The target is a VOC domain-containing protein.

Target sequence: MPKMIFVNLPVADLKKSMAFYAAIGFVNNPHFTDDTAACMVWSETIHVMLLTHAKWRTFTARPIPDAGASEVMLALSLDDRAAVDAMNDTAAANGGTADINPVQEHGFMYGRDLTDPDGHVWEAFWMDPAVIPAD

Starting minibinder: SVEFFKKFISNPKAAKGLVKSMLKSDLFNDEQKEFLKKLLKKVEKGEFKLSDLSDEQFDYMLDFFNREFGPYFSFYR

Predicted structure:
């Protein structure tokens, strides 16, 4: 069994967030989705669980941060520079925010950081495979 | 690892990107920046060789690489 990550994110408006994550390329898994939680799949091993605030609070007493505060930034590798740009543009068009940090332009690596509607940070990046040494 | 980094900076695109990133940072003193500017010119002309680096220069370039980019390369090994 490959190891998996499930990232739990508290969201204010579950349906709005489901639409956002679908727009940027996640796929809803309806078997693990109800009116309190939505499973959004990036790959077989990478999942986001969108949780209403009420559902989140059944798991922890830790406070939900304000929209301008972050507990984590999540880095997500993409296939090319154009995909990094597309994800940021789509985020801005669907209730998120593009370019919340300075653009990372290193020639061999390109990154632009975005947020979802609740302020959760995704660091979308591309690494040029040509600079990765064999072995 | 040291061998990984040697292979990485032997690629001209990688070397150019790394040196430009180092010059944009505020981590290096005037002497180090002067060297990096000269190194960038060599890289851009296709003339850079690992033997152009003193041991000290190699070490602070490797340290910067590991600190700034190391985790991202672990996903591609």

Every structure and change in binding described here is computed by a model that judges predicted interfaces, and none is measured.

## Design 1: F35→A + L53→I + E68→K

Binder residues F35 in helix 3, L53 in a loop and E68 in helix 4 start with no lasting contact with the target. With the mutations, predicted affinity rises, and this becomes the baseline. A35 and I53 stay out of the interface, while K68 gains a hydrogen bond to target Q104. Lysine's long reach to that amide is a plausible cause, though its effect is not isolated.

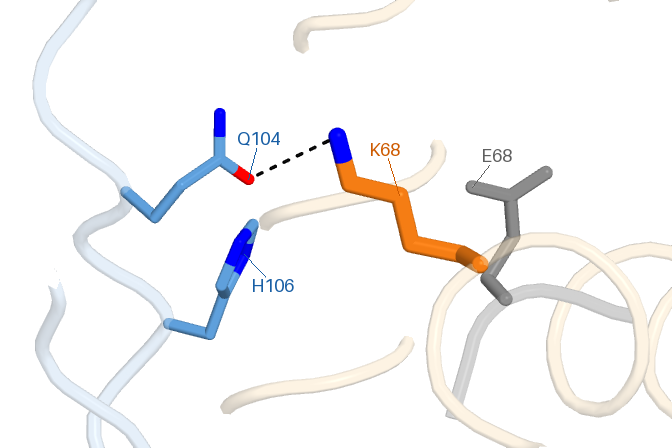
E68→K beside target Q104 and H106, with the old side chain gray, the new one orange and target residues blue. Throughout, dashed lines are the polar contacts of just the one model drawn; the discussion ignores those that don't recur across predictions.

## Design 2: K7→Y + F69→S

In helix 1, K7 rests against target P133, while F69 in helix 4 meets target H106, F108 and M109. The predicted loss is large, and the baseline stays. The model cannot place this binder reliably, so its contacts are unknown. Serine is probably too small and polar to cover the surface that the phenyl ring did, though the tyrosine may also contribute.

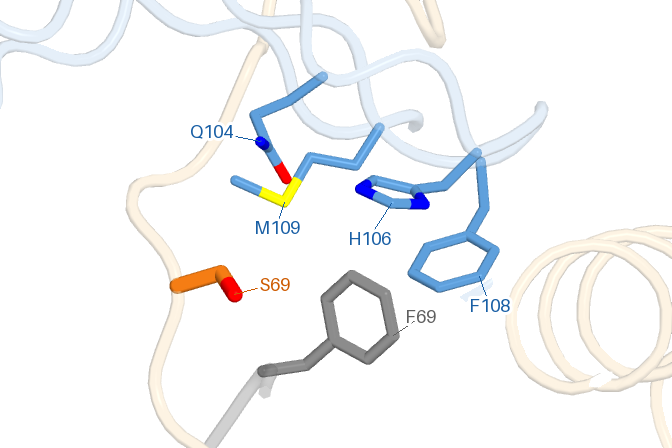
F69→S overlaid on the baseline pose, with target Q104, H106, F108 and M109.

## Design 3: K7→M + Y76→W

K7 lies along target P133, and Y76 in helix 4 leans on target I132. This design ranks far lower and is dropped. No dependable complex emerges to explain why. Methionine keeps much of lysine's length but loses its charge near the target's acidic C-terminus, and tryptophan needs more room than tyrosine. Either could matter.

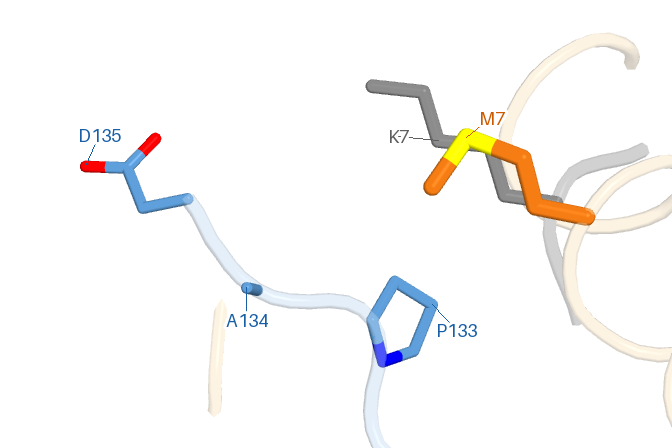
K7→M beside target P133, A134 and D135.

## Design 4: K7→F + K13→W + F73→Y

Besides K7 on target P133, this changes K13 in helix 2, which forms a salt bridge with target D128 and touches V131, and F73 in helix 4, which sits against target F108 and M127. The modelled interaction gets much weaker, so none is kept. With the binding geometry uncertain, the suspects include the loss of the lysine charges and a new hydroxyl pushed against a nonpolar patch.

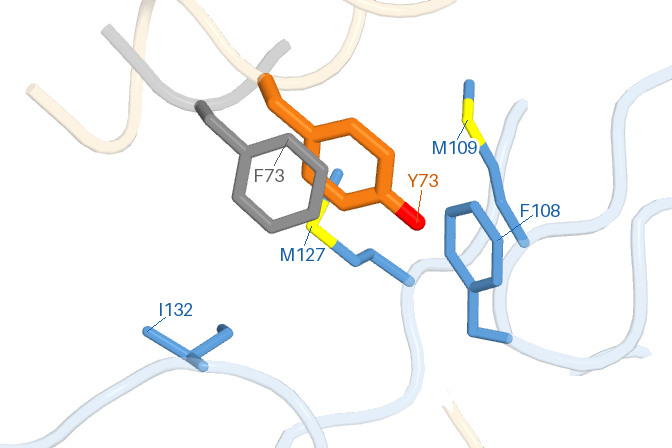
F73→Y superimposed on the baseline pose, among target F108, M109, M127 and I132.

## Design 5: F4→I + F8→L + G17→N

In helix 1, F4 covers target P133 and F8 contacts target F108 and V131. G17 in helix 2 just grazes target H106 and F108. Predicted affinity falls steeply, and the baseline holds. The model finds no convincing way to seat the binder. Aliphatic side chains may be poor substitutes for broad, flat rings here, and asparagine may crowd the spot that glycine leaves open.

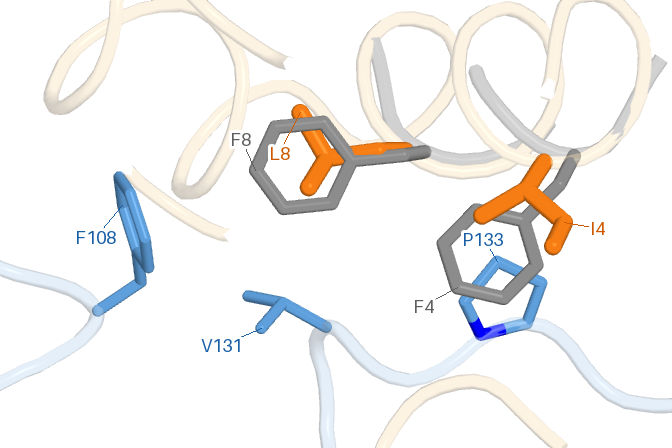
F4→I + F8→L drawn on the baseline pose, with target F108, V131 and P133.

## Design 6: F8→M + A14→D + G17→V

Binder F8 and A14, the latter in helix 2, both touch target V131. F8 also reaches target F108, which G17 skims along with H106. The combination is expected to hurt badly and is discarded. Its placement is unreliable, but aspartate would likely bring a charge against a hydrophobic valine, and the new branched side chain at 17 could obstruct the target loop.

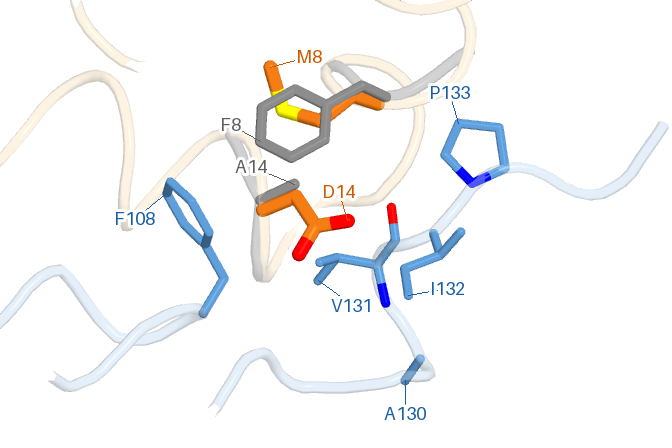
F8→M + A14→D overlaid on the baseline pose, near target F108, A130, V131 and P133.

## Design 7: L18→A + F69→M + Y76→A

L18 in helix 2 brushes target F108, F69 spans target H106, F108 and M109, and Y76 meets target I132. The design ranks lower, leaving the baseline in place.

A18 lightly touches target H106 and F108, and A76 still reaches I132. M69 keeps target H106 and F108 but loses M109. Elsewhere, binder K68 loses its hydrogen bond to target Q104, and K13 no longer nestles against target D128. The smaller side chains seem to loosen the fit beyond their own positions.

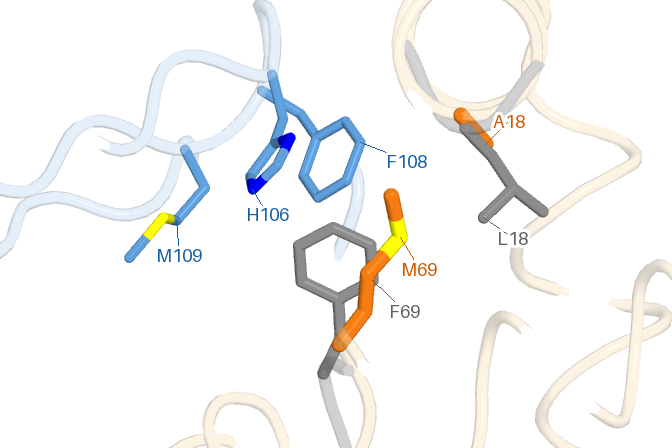
L18→A + F69→M with target H106, F108 and M109.

## Design 8: G17→S + K68→S

G17 sits at the edge of contact with target H106 and F108, and K68 donates a hydrogen bond to target Q104. The result is a large predicted loss, and both mutations are left behind. There is no trustworthy structure to inspect. Serine at 68 is probably too short to reach the glutamine, while at 17 even a small side chain may be too much.

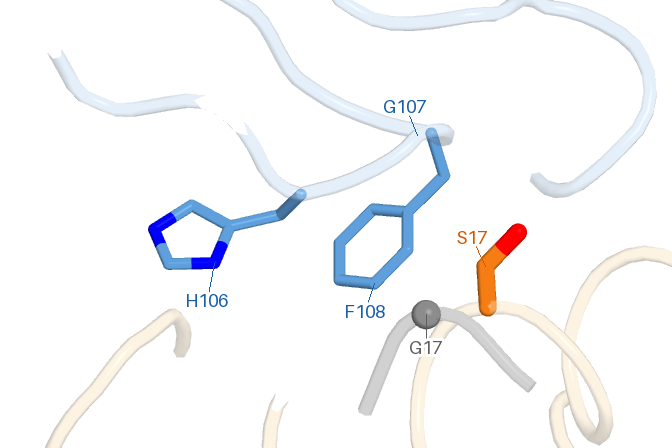
G17→S next to target H106, G107 and F108.

## Design 9: F8→I + K13→H + F73→L

The binder's F8 and F73 share target F108 and also touch V131 and M127, respectively, while K13 pairs with target D128 and contacts V131. Predicted affinity drops sharply, so the baseline is unchanged. The binder has no well-defined position. Isoleucine and leucine may fail to fill the space of the rings, and histidine, shorter and mostly neutral, is unlikely to sustain the salt bridge.

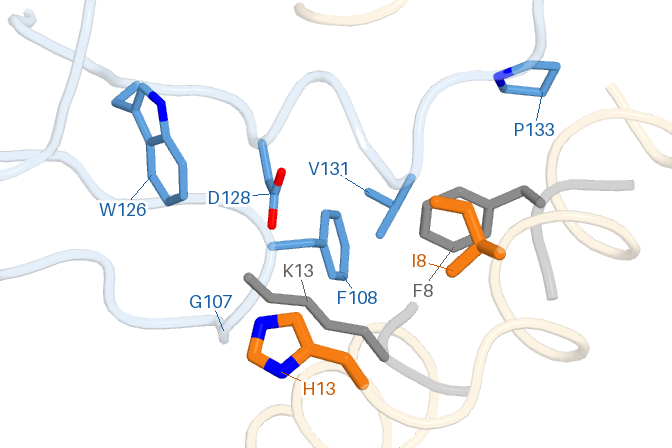
F8→I + K13→H near target F108, D128, V131 and P133.

## Design 10: K7→L + F8→N + Y72→K

K7 touches target P133, F8 touches target F108 and V131, and Y72 in helix 4 lies across the target's strand residues M109, F125 and M127. The modelled interaction weakens greatly, and the design is set aside. Its contacts cannot be assigned, but trading aromatic rings for an amide and a charge plausibly strips hydrophobic cover from both patches.

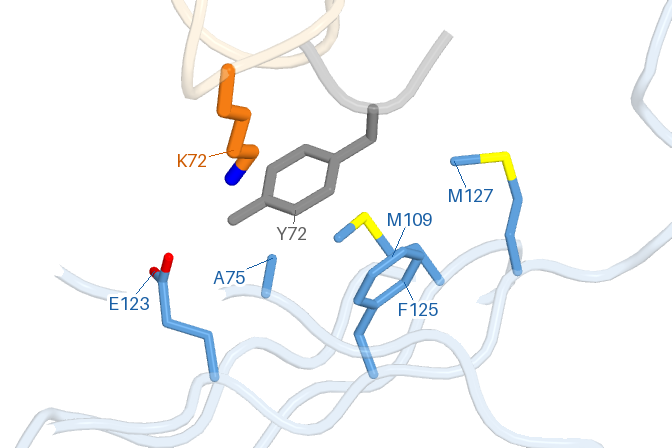
Y72→K placed on the baseline pose, near target M109, E123, F125 and M127.

## Design 11: S21→T + Q57→E

S21 in helix 2 forms a hydrogen bond with target H106, whereas Q57 in helix 4 has no regular partner on the target. This pair brings a predicted gain and joins the baseline. T21 keeps the hydrogen bond and now also presses against the histidine, while E57 remains outside the interface. Threonine's extra methyl group offers a likely explanation, although a contribution from E57 cannot be excluded.

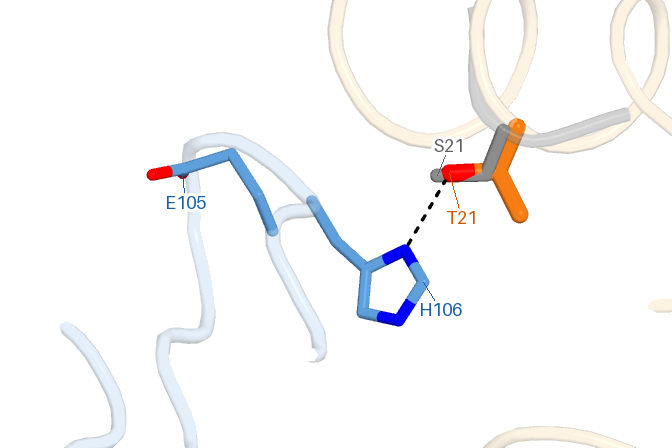
S21→T beside target E105 and H106.

## Design 12: L27→E + Y60→W + R77→Q

L27 and R77 are in binder loops and Y60 is in helix 4, none in sustained contact with the target. The mutations are expected to help, and all are carried forward. The new residues form no lasting contacts either, so the interface does not explain the gain. An effect on the binder's own fold or overall charge is possible.

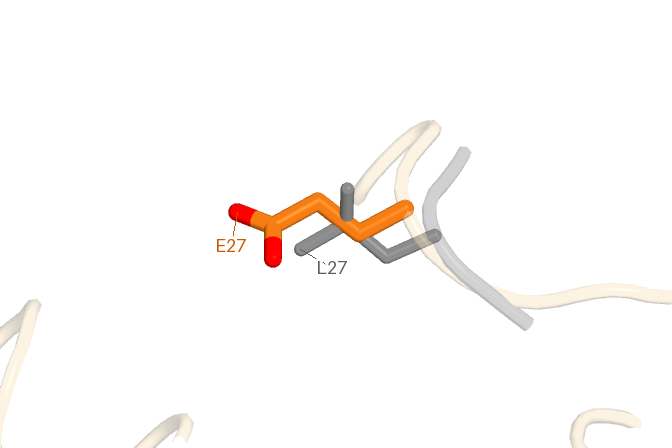
L27→E, with no target residue near enough to draw.

## Design 13: G17→T + Y72→I + Y76→W

In the current baseline, G17 grazes target H106 and F108, Y72 rests on target M109 and F125, and Y76 contacts target I132. The design ranks much lower and is not adopted. The model leaves its docking unresolved. Threonine could crowd position 17, as suspected for the other replacements there, while isoleucine may cover the target's strands poorly and tryptophan may not fit at 76.

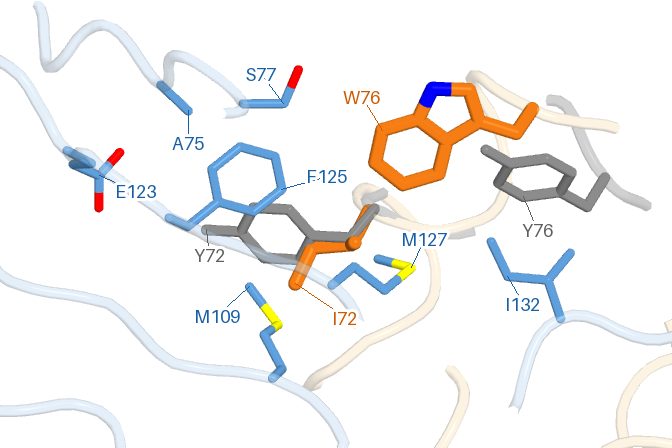
Y72→I + Y76→W superimposed on the baseline pose, with target M109, F125, M127 and I132.

## Design 14: F28→M + I53→V + E56→D

The binder's loop residues F28 and I53, like E56 in helix 4, do not consistently touch the target. Predicted affinity is about the same, and the baseline is retained. The replacements also stay clear of the interface, and each keeps its hydrophobic or acidic character, which probably accounts for the tolerance.

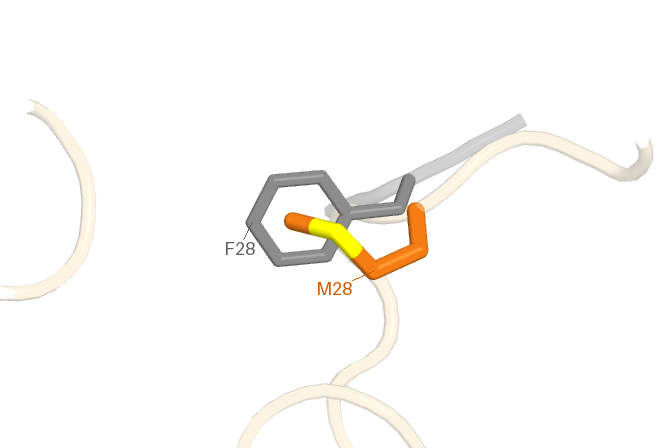
F28→M, with no target residue within drawing range.

## Design 15: S10→Q + L62→F

Neither S10 in helix 1 nor L62 in helix 4 has a persistent target contact. The modelled interaction is essentially unchanged, so these mutations are not taken up. Q10 and F62 find no partners on the target, suggesting that there is room for their added bulk but little to gain from it.

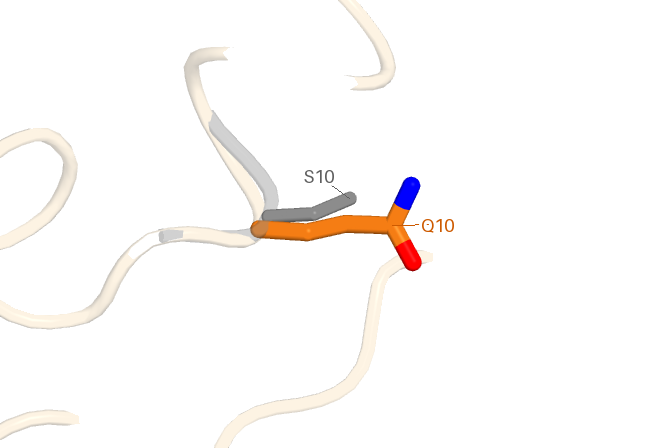
S10→Q, with no target residue close enough to show.

## Design 16: F75→P

F75 lies near the end of binder helix 4, without a stable contact to the target. Predicted affinity rises, and proline enters the baseline. P75 does not engage the target itself, but nearby binder F73 regains a contact with target V131 that it had in the starting design. Here the gain belongs to a single mutation. Proline restricts the backbone and may reshape the helix end so that F73 sits more snugly.

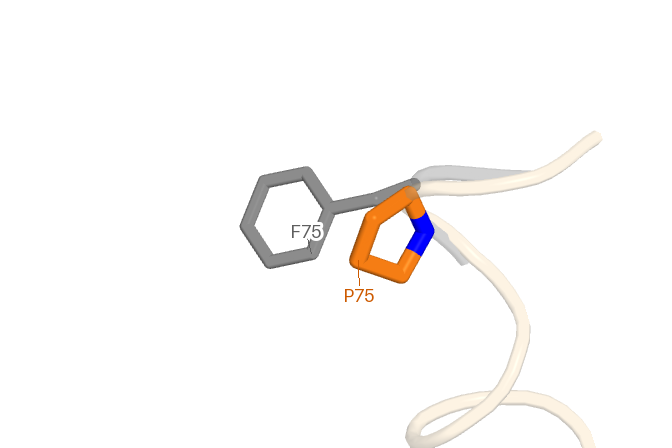
F75→P, with no target residue near enough to appear.

## Design 17: F4→M + F69→N + Y76→F

F4 sits on target P133, F69 covers target H106, F108 and M109, and Y76 now touches both target M127 and I132. A large predicted loss follows, and the mutations are rejected. No reliable bound arrangement is found. Asparagine at 69 is a reasonable suspect, since the design with polar serine there also fares far worse and the one with nonpolar methionine suffers less. Losing the F4 ring or the Y76 hydroxyl could add to the cost.

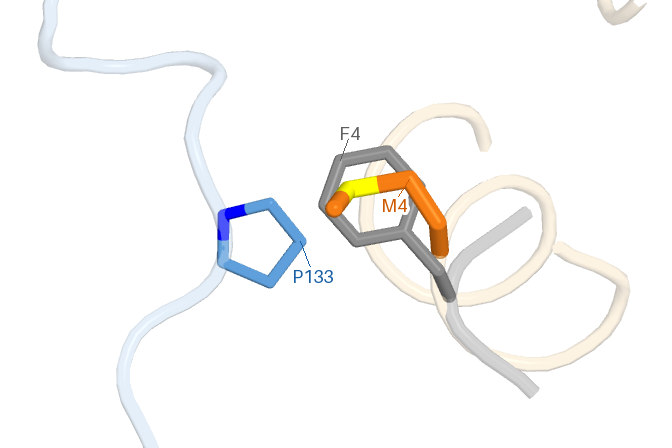
F4→M overlaid on the baseline pose, beside target P133.

## The resulting binder

Design 16 is the best overall, ranking far higher than the start and with a confidently predicted interface. It carries S21→T + L27→E + F35→A + L53→I + Q57→E + Y60→W + E68→K + F75→P + R77→Q.

Final sequence: SVEFFKKFISNPKAAKGLVKTMLKSDEFNDEQKEALKKLLKKVEKGEFKLSDISDEEFDWMLDFFNRKFGPYFSPYQ

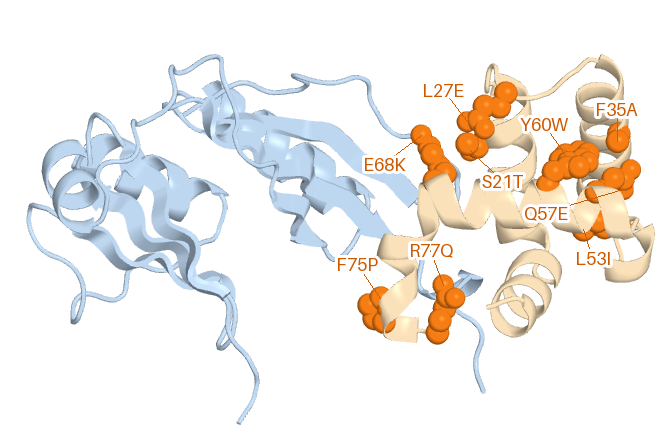
The whole final complex, with the target pale blue, the binder pale orange and side chains that differ from the start as orange spheres.

## What this target wants

The predictions favor an aromatic binder face over the target's hydrophobic loops and strands. Binder F8, F69 and F73 surround target F108, Y72 covers target M109 and F125, Y76 meets target M127 and I132, and F4 rests on target P133. Small residues appear to suit helix 2 where it comes close, with A14 against target V131 and G17 beside target H106 and F108.

Around that core, the favored design has lysine at 13 for target D128, lysine at 68 for target Q104 and lysine at 7 along target P133. Binder N11 hydrogen-bonds to the backbone of target A130, and T21 offers target H106 both a hydroxyl and some nonpolar surface.

The predictions argue against making the core smaller or more polar, adding a side chain at 17, or replacing the interface lysines. Because those mutations come in combinations, each individual preference remains an inference. The predicted gains come from leaving the aromatic core intact while changing its polar rim and positions outside the interface, including proline at 75.